Minibinder variants against a carboxymuconolactone decarboxylase-like protein

The binder covers a helical surface on a carboxymuconolactone decarboxylase-like domain-containing protein from Pseudomonadota. One stretch of this surface mixes prolines and larger nonpolar side chains with acidic ones. Another offers a proline and a glutamate, followed by a patch of glycines and alanine.

Target sequence: MARISTLSREQLPDFEPMFQILDNTMGYIPNNFLSMAHWPELLGAFGGLAATILQTGEVEGGLKQLVAMVASTANGCHYCQAHTSHSASNLGISKEKIDAAFEFESSPLFSDRERSALRLAWHAALQPNASTDADFEALSAHFSEREIVEIVAVISLFGFLNRWSDTMKSDLEAKPLEFATSMGLTEKQLAG

Starting binder, 84 residues: MDLKEFSELFTKVMDAAQEHPEDKELIRKAFEEFLKYVRENDGNEEDIEEFKRIFDLFINGKMDFPDFYFAMLRVFFRVKRRYQ

Structure prediction before any mutation:
């Protein structure tokens, strides 16, 4: 049960353009944004940051969502895991590849380039941080420094969201819940 | 300044820019109405100039809609804070 109430979309007309962007990209308005709206300046700044990280740059959106999903899993955030798996599917990542992402090291569905990014996501999201110089050497074989910054930015963005969601006990929205259920996630994992 | 009217005029600019991005005349008319209101209702000169700078970048194709919206939104909340 959520610890902080969500505001309604109708209470937030100044954010309607943001909500239309979210409808177009995610298909729903995250409850995290609706609870963050108690502090409108924070929502505005965070929305801009998230849009920059997820909607711009050199690294393709599908890989960004897989990075976010693996990081969220490593950090134990079931709310964000459901969100990012749904978003990956919206960007054309097959259900088979999404399911295989938790075995990215061995699955033939991932390239070495993708593996290097997902390995960093897993290691960097652990507490304490388990990223290594070897992780970055592997990344450098496939990604420019700018692209590596983008990957780390995605991991960091979801570090914020993982902590927020788990602390607030954010309620999982219907669309990501239905998707996570179709993937066979347990109720324990979804309840967070 | 009436914050309800300020918010409504701001929203009109954003709706025009988001829904009709190719109709530069429509967007400019909405922005000029918004800016006129701010000037006539005790608007701070630094905020007015910043709104204009952001708009000029957008209308001249140097800024896309999401960047425009979030840049404008930062100034918008700064103005609202002055009058609450």
């Amino acid at each position: 049960m959520a610890r902080i109430s969500t505001l309604s979309r109708e209470q937030l007309p100044d954010f309607e353009p943001m909500f239309q962007i979210l409808d177009n990209t995610m298909g729903y308005i995250p409850n995290n944004f609706l609870s963050m709206a108690h502090w409108p300046e924070l929502l505005g700044a965070f929305g801009g940051l998230a849009a920059t990280i997820l909607q711009t740059g050199e690294v393709e959106g599908g890989l960004k969502q897989l990075v976010a999903m693996v990081a969220s899993t490593a950090n134990g955030c079931h709310y964000c895991q459901a969100h990012t798996s749904h978003s990956a599917s919206n960007l054309g990542i097959s259900k088979e590849k999404i399911d295989a992402a938790f075995e990215f090291e061995s699955s033939p569905l991932f390239s070495d380039r993708e593996r290097s990014a997902l390995r960093l996501a897993w290691h960097a999201a652990l507490q304490p941080n388990a990223s290594t110089d070897a992780d970055f050497e592997a990344l450098s074989a496939h990604f420019s420094e700018r692209e590596i910054v983008e990957i780390v930015a995605v991991i960091s963005l979801f570090g914020f969201l993982n902590r927020w969601s788990d602390t607030m006990k954010s309620d999982l929205e219907a669309k990501p819940l239905e998707f996570a259920t179709s993937m066979g996630l347990t109720e324990k994992q979804l309840a967070g | 300044m009436d914050l309800k009217e300020f918010s409504e005029l701001f929203t009109k600019v954003m709706d025009a820019a988001q829904e009709h991005p190719e109709d530069k005349e429509l967007i400019r008319k909405a922005f000029e109405e918004f800016l006129k209101y701010v000037r006539e209702n005790d608007g701070n000169e630094e905020d007015i100039e910043e709104f204009k700078r952001i708009f000029d970048l957008f209308i001249n194709g140097k800024m896309d809609f999401p960047d425009f919206y979030f840049a404008m939104l930062r100034v918008f909340f700064r103005v609202k804070r002055r009058y609450q």

All structures here, and all judgments of how a change affects binding, are computed rather than measured.

The binder meets the target with two helices. On helix 1, M14 and Q18 lie against target P17, and Q18 also hydrogen bonds to its backbone. On helix 4, F65, P66, Y69, F70, L73 and F77 cover a largely nonpolar area that includes target F15, P17, M18, I21 and P40. Binder F76 rests against target D14, while binder K80 and R81 form salt bridges with target D14 and E41, respectively. Every swap is in the binder, and each mutant is compared with the parent, the best design up to that point.

It seems that the T11L+E19H mutant binds the target more strongly than the starting design, as modelled. Threonine 11 only grazes target P13 and D14, whereas the larger, nonpolar leucine settles against both and reaches P17. At binder position 19, histidine turns a marginal contact with target Q20 into a hydrogen bond, although binder Q18 loses its backbone bond. Either swap could account for the gain, and both pass into the new parent.

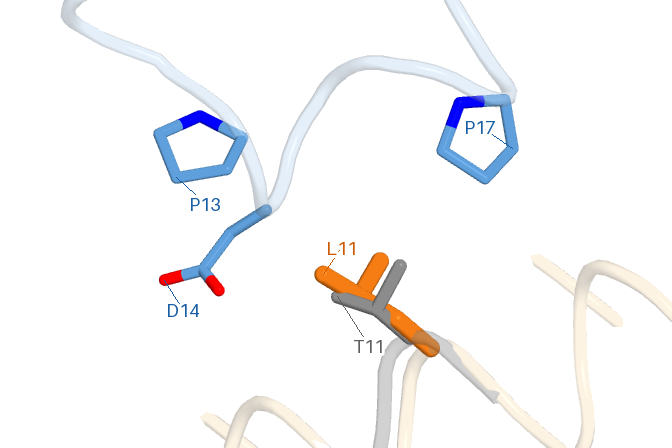
T11L beside target P13, D14 and P17, with the old side chain in gray, the new one in orange and target residues in blue. Throughout, dashed lines are the polar contacts of just the one model drawn; the text follows the consensus of the predictions, so the two can differ.

The L11Y mutant's affinity is estimated to be lower than the parent's. Tyrosine keeps the contact with target P17 but gives up P13 and D14. Gains elsewhere, the bond from binder Q18 to the target backbone and the bridge from binder R81 to target E41, do not compensate. A branched aliphatic side chain probably fits this spot better than a long, flat ring, and L11 stays.

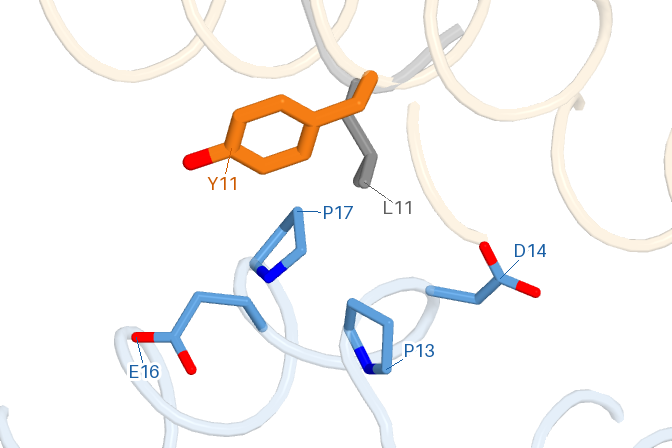
L11Y with target P13, D14, E16 and P17.

Against the target, S7A+P66A is predicted to perform far worse than the parent. In the parent, binder S7 brushes target D14 and binder P66 sits against target I21. The mutant cannot be placed reliably on the target, so there are no new contacts to inspect. Losing the serine hydroxyl or some nonpolar bulk at 66 might matter, but the effects cannot be separated. Neither swap is kept.

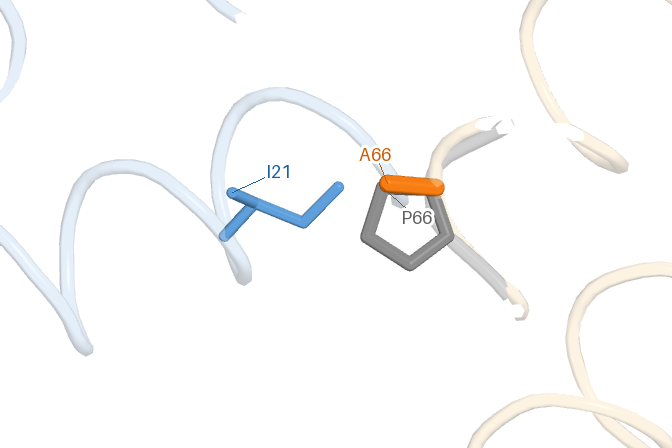
P66A near target I21, with the mutant laid onto the parent's pose.

The Q18N mutant's computed affinity is about maintained. Glutamine lies against target P17 and Q20, while asparagine, one carbon shorter, hydrogen bonds to Q20 instead. Binder S7 also gains a hydrogen bond to target D14. The lost packing and added polar contacts may roughly cancel, and the parent keeps Q18.

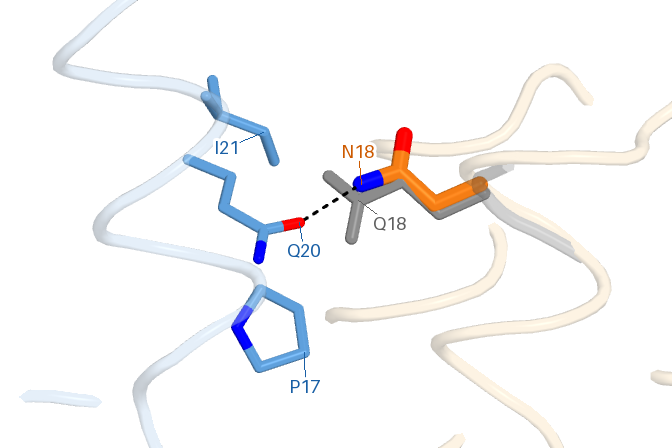
Q18N with target P17, Q20 and I21.

The P66V form of the binder is predicted to grip the target far more tightly. Proline rests on target I21, whereas valine makes only light contact with target I21, A51 and Q55, which hardly explains so large a gain. Elsewhere, hydrogen bonds form from binder S7 to target D14 and from binder Q18 to the backbone of target P17. Valine has the backbone NH that proline lacks, so it may let helix 4 settle differently and improve the seating of the whole binder. This mutant becomes the parent.

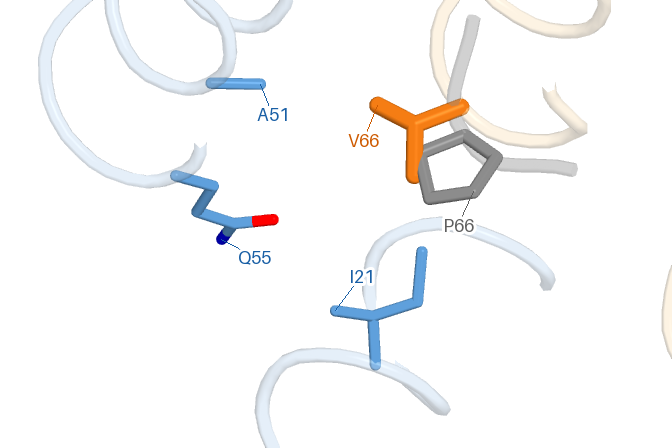
P66V among target I21, A51 and Q55.

For F70Y+R81K, we'd expect binding to be weaker than the parent's. Tyrosine covers target M18, G47 and G48 just as phenylalanine does. Lysine, however, scarcely reaches target E41, where arginine makes a salt bridge, and binder Q18 loses its backbone bond. Lysine's shorter reach is a plausible cause, though a cost from the tyrosine hydroxyl cannot be excluded. Both swaps are dropped.

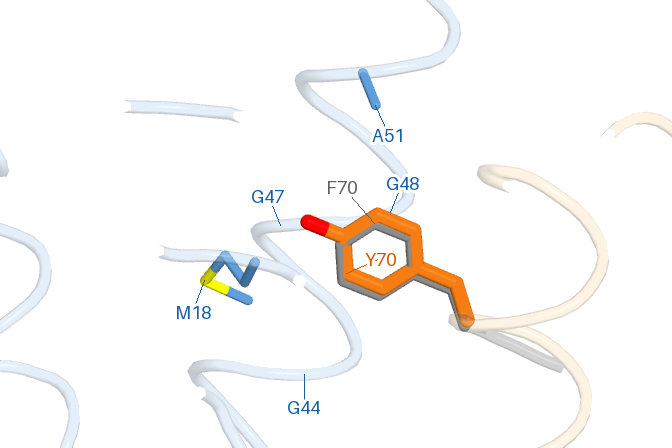
F70Y with target M18, G44, G47, G48 and A51.

In the prediction, Q18F+F77I seems to bind less strongly than the parent. Phenylalanine 18 has no amide to bond to the backbone of target P17 and is left skimming target Q20, while binder H19 loses its hydrogen bond to that same glutamine. Isoleucine 77 holds target P40 and E41 but loses F15. With losses on both helices, neither swap can be singled out, and the parent stands.

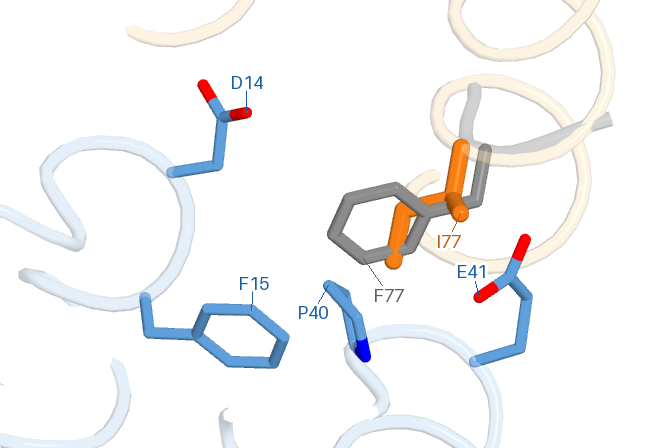
F77I with target D14, F15, P40 and E41.

The affinity of F76Y is estimated to be far below the parent's. Phenylalanine lies against target D14, but with tyrosine no dependable bound arrangement emerges. The only addition is a hydroxyl at the tip of the ring, so perhaps there is no room for the extra length, though there are no contacts to confirm it. The swap is not kept.

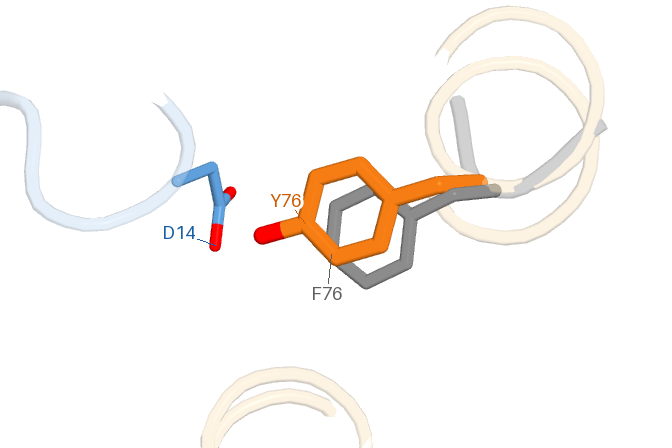
F76Y near target D14, overlaid on the parent's pose.

Against the target, R81M performs far worse than the parent in the calculation. Methionine is long and flexible but uncharged, so it cannot replace arginine's salt bridge with target E41. The mutant's position on the target is uncertain, but this lone swap suggests that the charge pair is an important anchor. R81 remains.

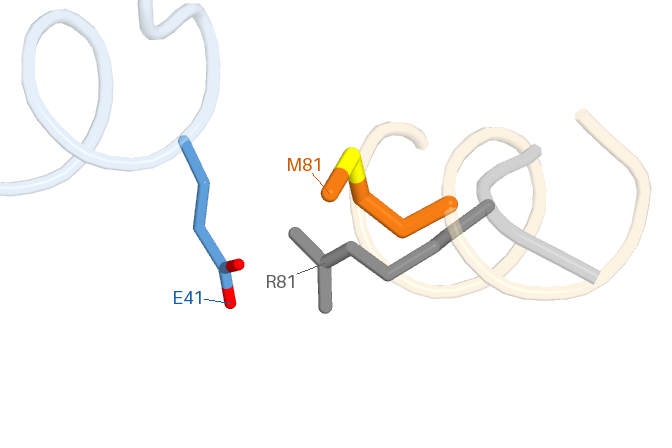
R81M near target E41, superimposed on the parent's pose.

With F76H, predicted affinity increases. Histidine still lies against target D14 and now hydrogen bonds to it, and binder F77 gains contact with the same aspartate. A compact polar ring is a natural partner for a carboxylate. Since tyrosine can also donate a hydrogen bond, ring size and donor placement probably matter more than polarity alone. H76 joins the parent.

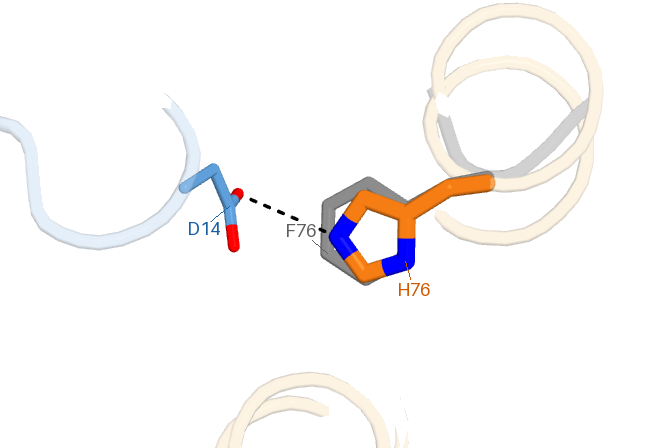
F76H beside target D14.

The M14F form is modelled as gripping the target less tightly. Both side chains sit against target P17, so the contacts do not explain the drop. Flexible methionine may mould to the proline better than a rigid aromatic ring can. The parent keeps M14.

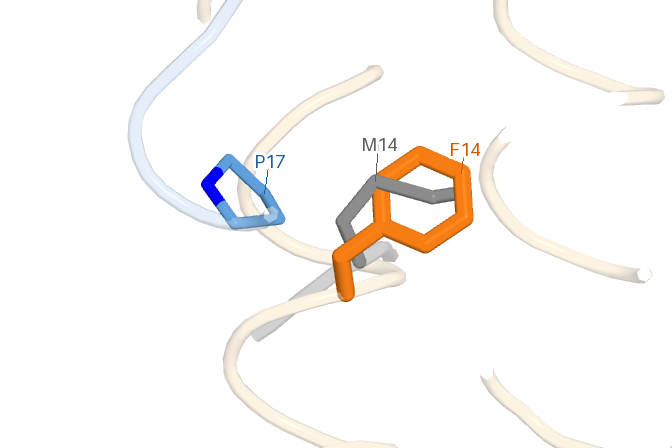
M14F beside target P17.

For M14R+F77A, we'd expect much weaker binding than the parent's. In the parent, binder M14 covers target P17, and binder F77 spans target D14, F15, P40 and E41. The mutant yields no trustworthy complex. Arginine would bring a charge to a nonpolar contact and alanine would remove most of a large side chain, so either or both could be responsible. Neither carries forward.

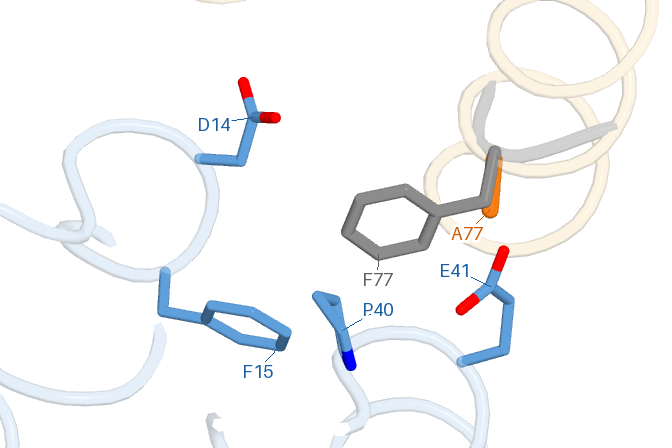
F77A near target D14, F15, P40 and E41, laid onto the parent's pose.

It seems from the model that R81H binds less strongly than the parent. The salt bridge with target E41 disappears, and histidine finds no lasting contact in its place. It is shorter than arginine and mostly neutral, which, alongside the lysine and methionine mutants, suggests that this position needs both reach and positive charge. Arginine stays.

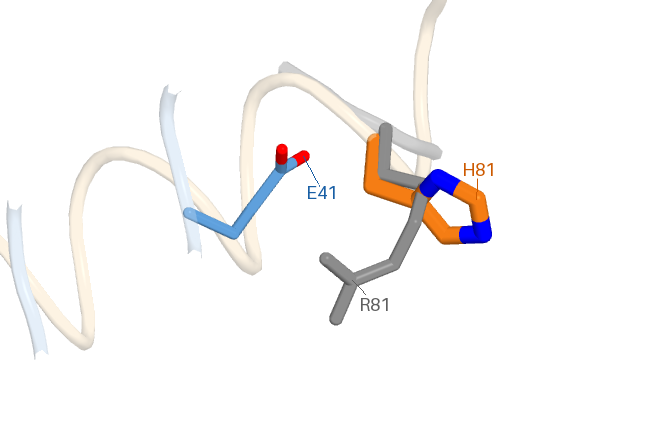
R81H with target E41.

The estimated affinity of V66L+Y69R is far lower than the parent's. Binder V66 only brushes target I21 and A51, but binder Y69 both hydrogen bonds to the backbone of target D14 and lies over target P17 and M18. No convincing placement is found for the mutant. Arginine is unlikely to reproduce both of tyrosine's roles, although the larger leucine may contribute to the loss too. The parent is unchanged.

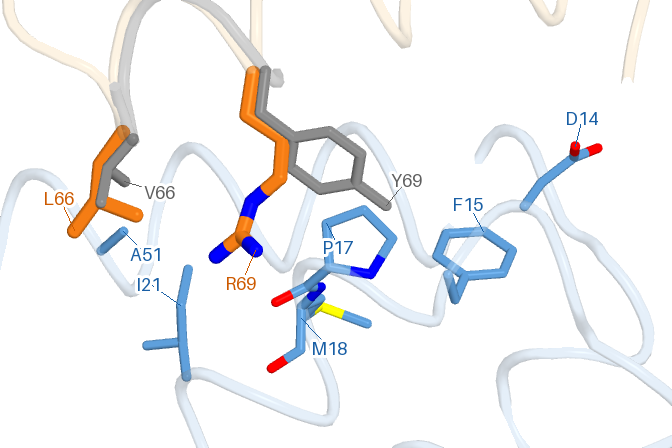
V66L+Y69R on the parent's pose, with target D14, F15, P17, M18, I21 and A51.

Against the target, F77L is predicted to perform better than the parent. Leucine keeps target P40 and E41 while releasing D14 and F15. Binder L73 picks up contact with target D14, and binder Q18 loses both its packing and its hydrogen bond at target P17. These exchanges do not clearly explain the gain, though a smaller side chain may let helix 4 seat more comfortably. They also caution against blaming the Q18F+F77I result on the lost contact with target F15. L77 enters the parent.

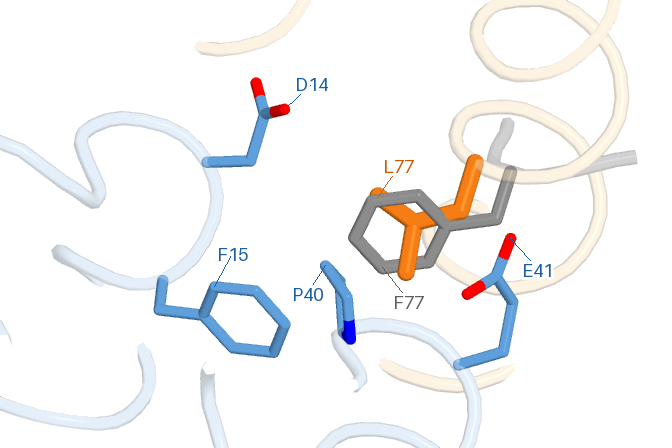
F77L with target D14, F15, P40 and E41.

The D15N mutant's predicted affinity is essentially unchanged. Neither aspartate nor asparagine at this helix 1 position makes sustained contact with the target, which is probably why removing the charge matters little. The parent retains D15.

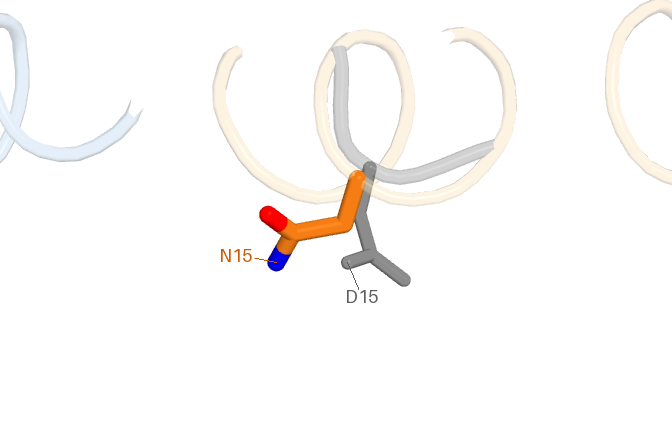
D15N, with no target residue close enough to be drawn.

The F10Y form is expected to hold the target less tightly. Either ring only grazes target D14. Elsewhere, binder Q18 recovers its packing and hydrogen bond at target P17, while binder L73 loses contact with target D14. The hydroxyl may shift how the two helices sit, but the local contacts give no clear cause. F10 stays.

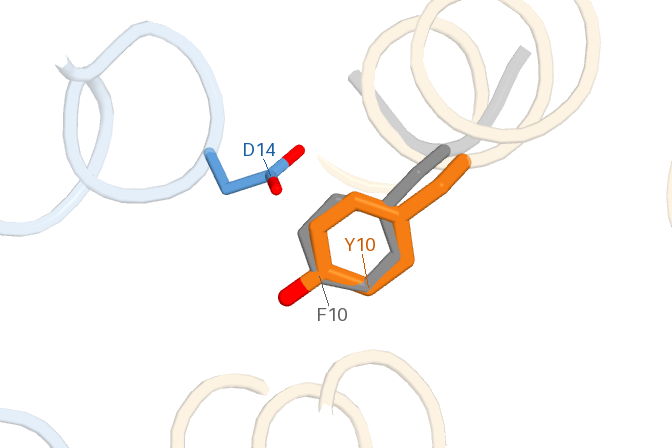
F10Y near target D14.

The best design of the series is T11L+E19H+P66V+F76H+F77L. It is predicted to bind far better than the starting design, and its interface is modelled with confidence.

Final binder sequence: MDLKEFSELFLKVMDAAQHHPEDKELIRKAFEEFLKYVRENDGNEEDIEEFKRIFDLFINGKMDFVDFYFAMLRVHLRVKRRYQ

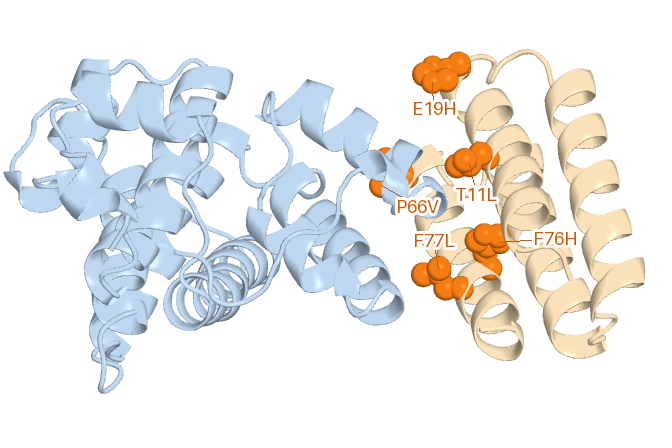
The whole final complex, with the target in pale blue, the binder in pale orange and the side chains that differ from the start as orange spheres.

The predictions favor a binder that covers this target's nonpolar surface and supplies partners for its acidic D14 and E41. Target D14 takes hydrogen bonds from binder S7 and H76, a salt bridge from binder K80, and a backbone hydrogen bond from binder Y69. Target E41 is best served by the long, charged arginine at binder position 81.

For packing, the favored side chains are often aliphatic and moderate in size: binder L11 on target P13 and P17, binder M14 on target P17, and binder L77 on target P40 and E41. Valine is strongly preferred to proline at binder position 66 despite little direct contact. Binder Y69, F70 and L73 complete the cover over target F15, P17, M18, G47 and G48, although none is tested alone. Binder positions 15 and 18 each tolerate asparagine.

The predictions argue against tyrosine at binder positions 10, 11 and especially 76, phenylalanine at 14, and methionine or histidine at 81. Arginine at 14 or 69 and alanine at 7, 66 or 77 are also suspect, but appear only in paired swaps. Overall, they favor close-fitting nonpolar side chains over added aromatic bulk, with a compact hydrogen bond donor beside target D14 and an arginine that reaches target E41.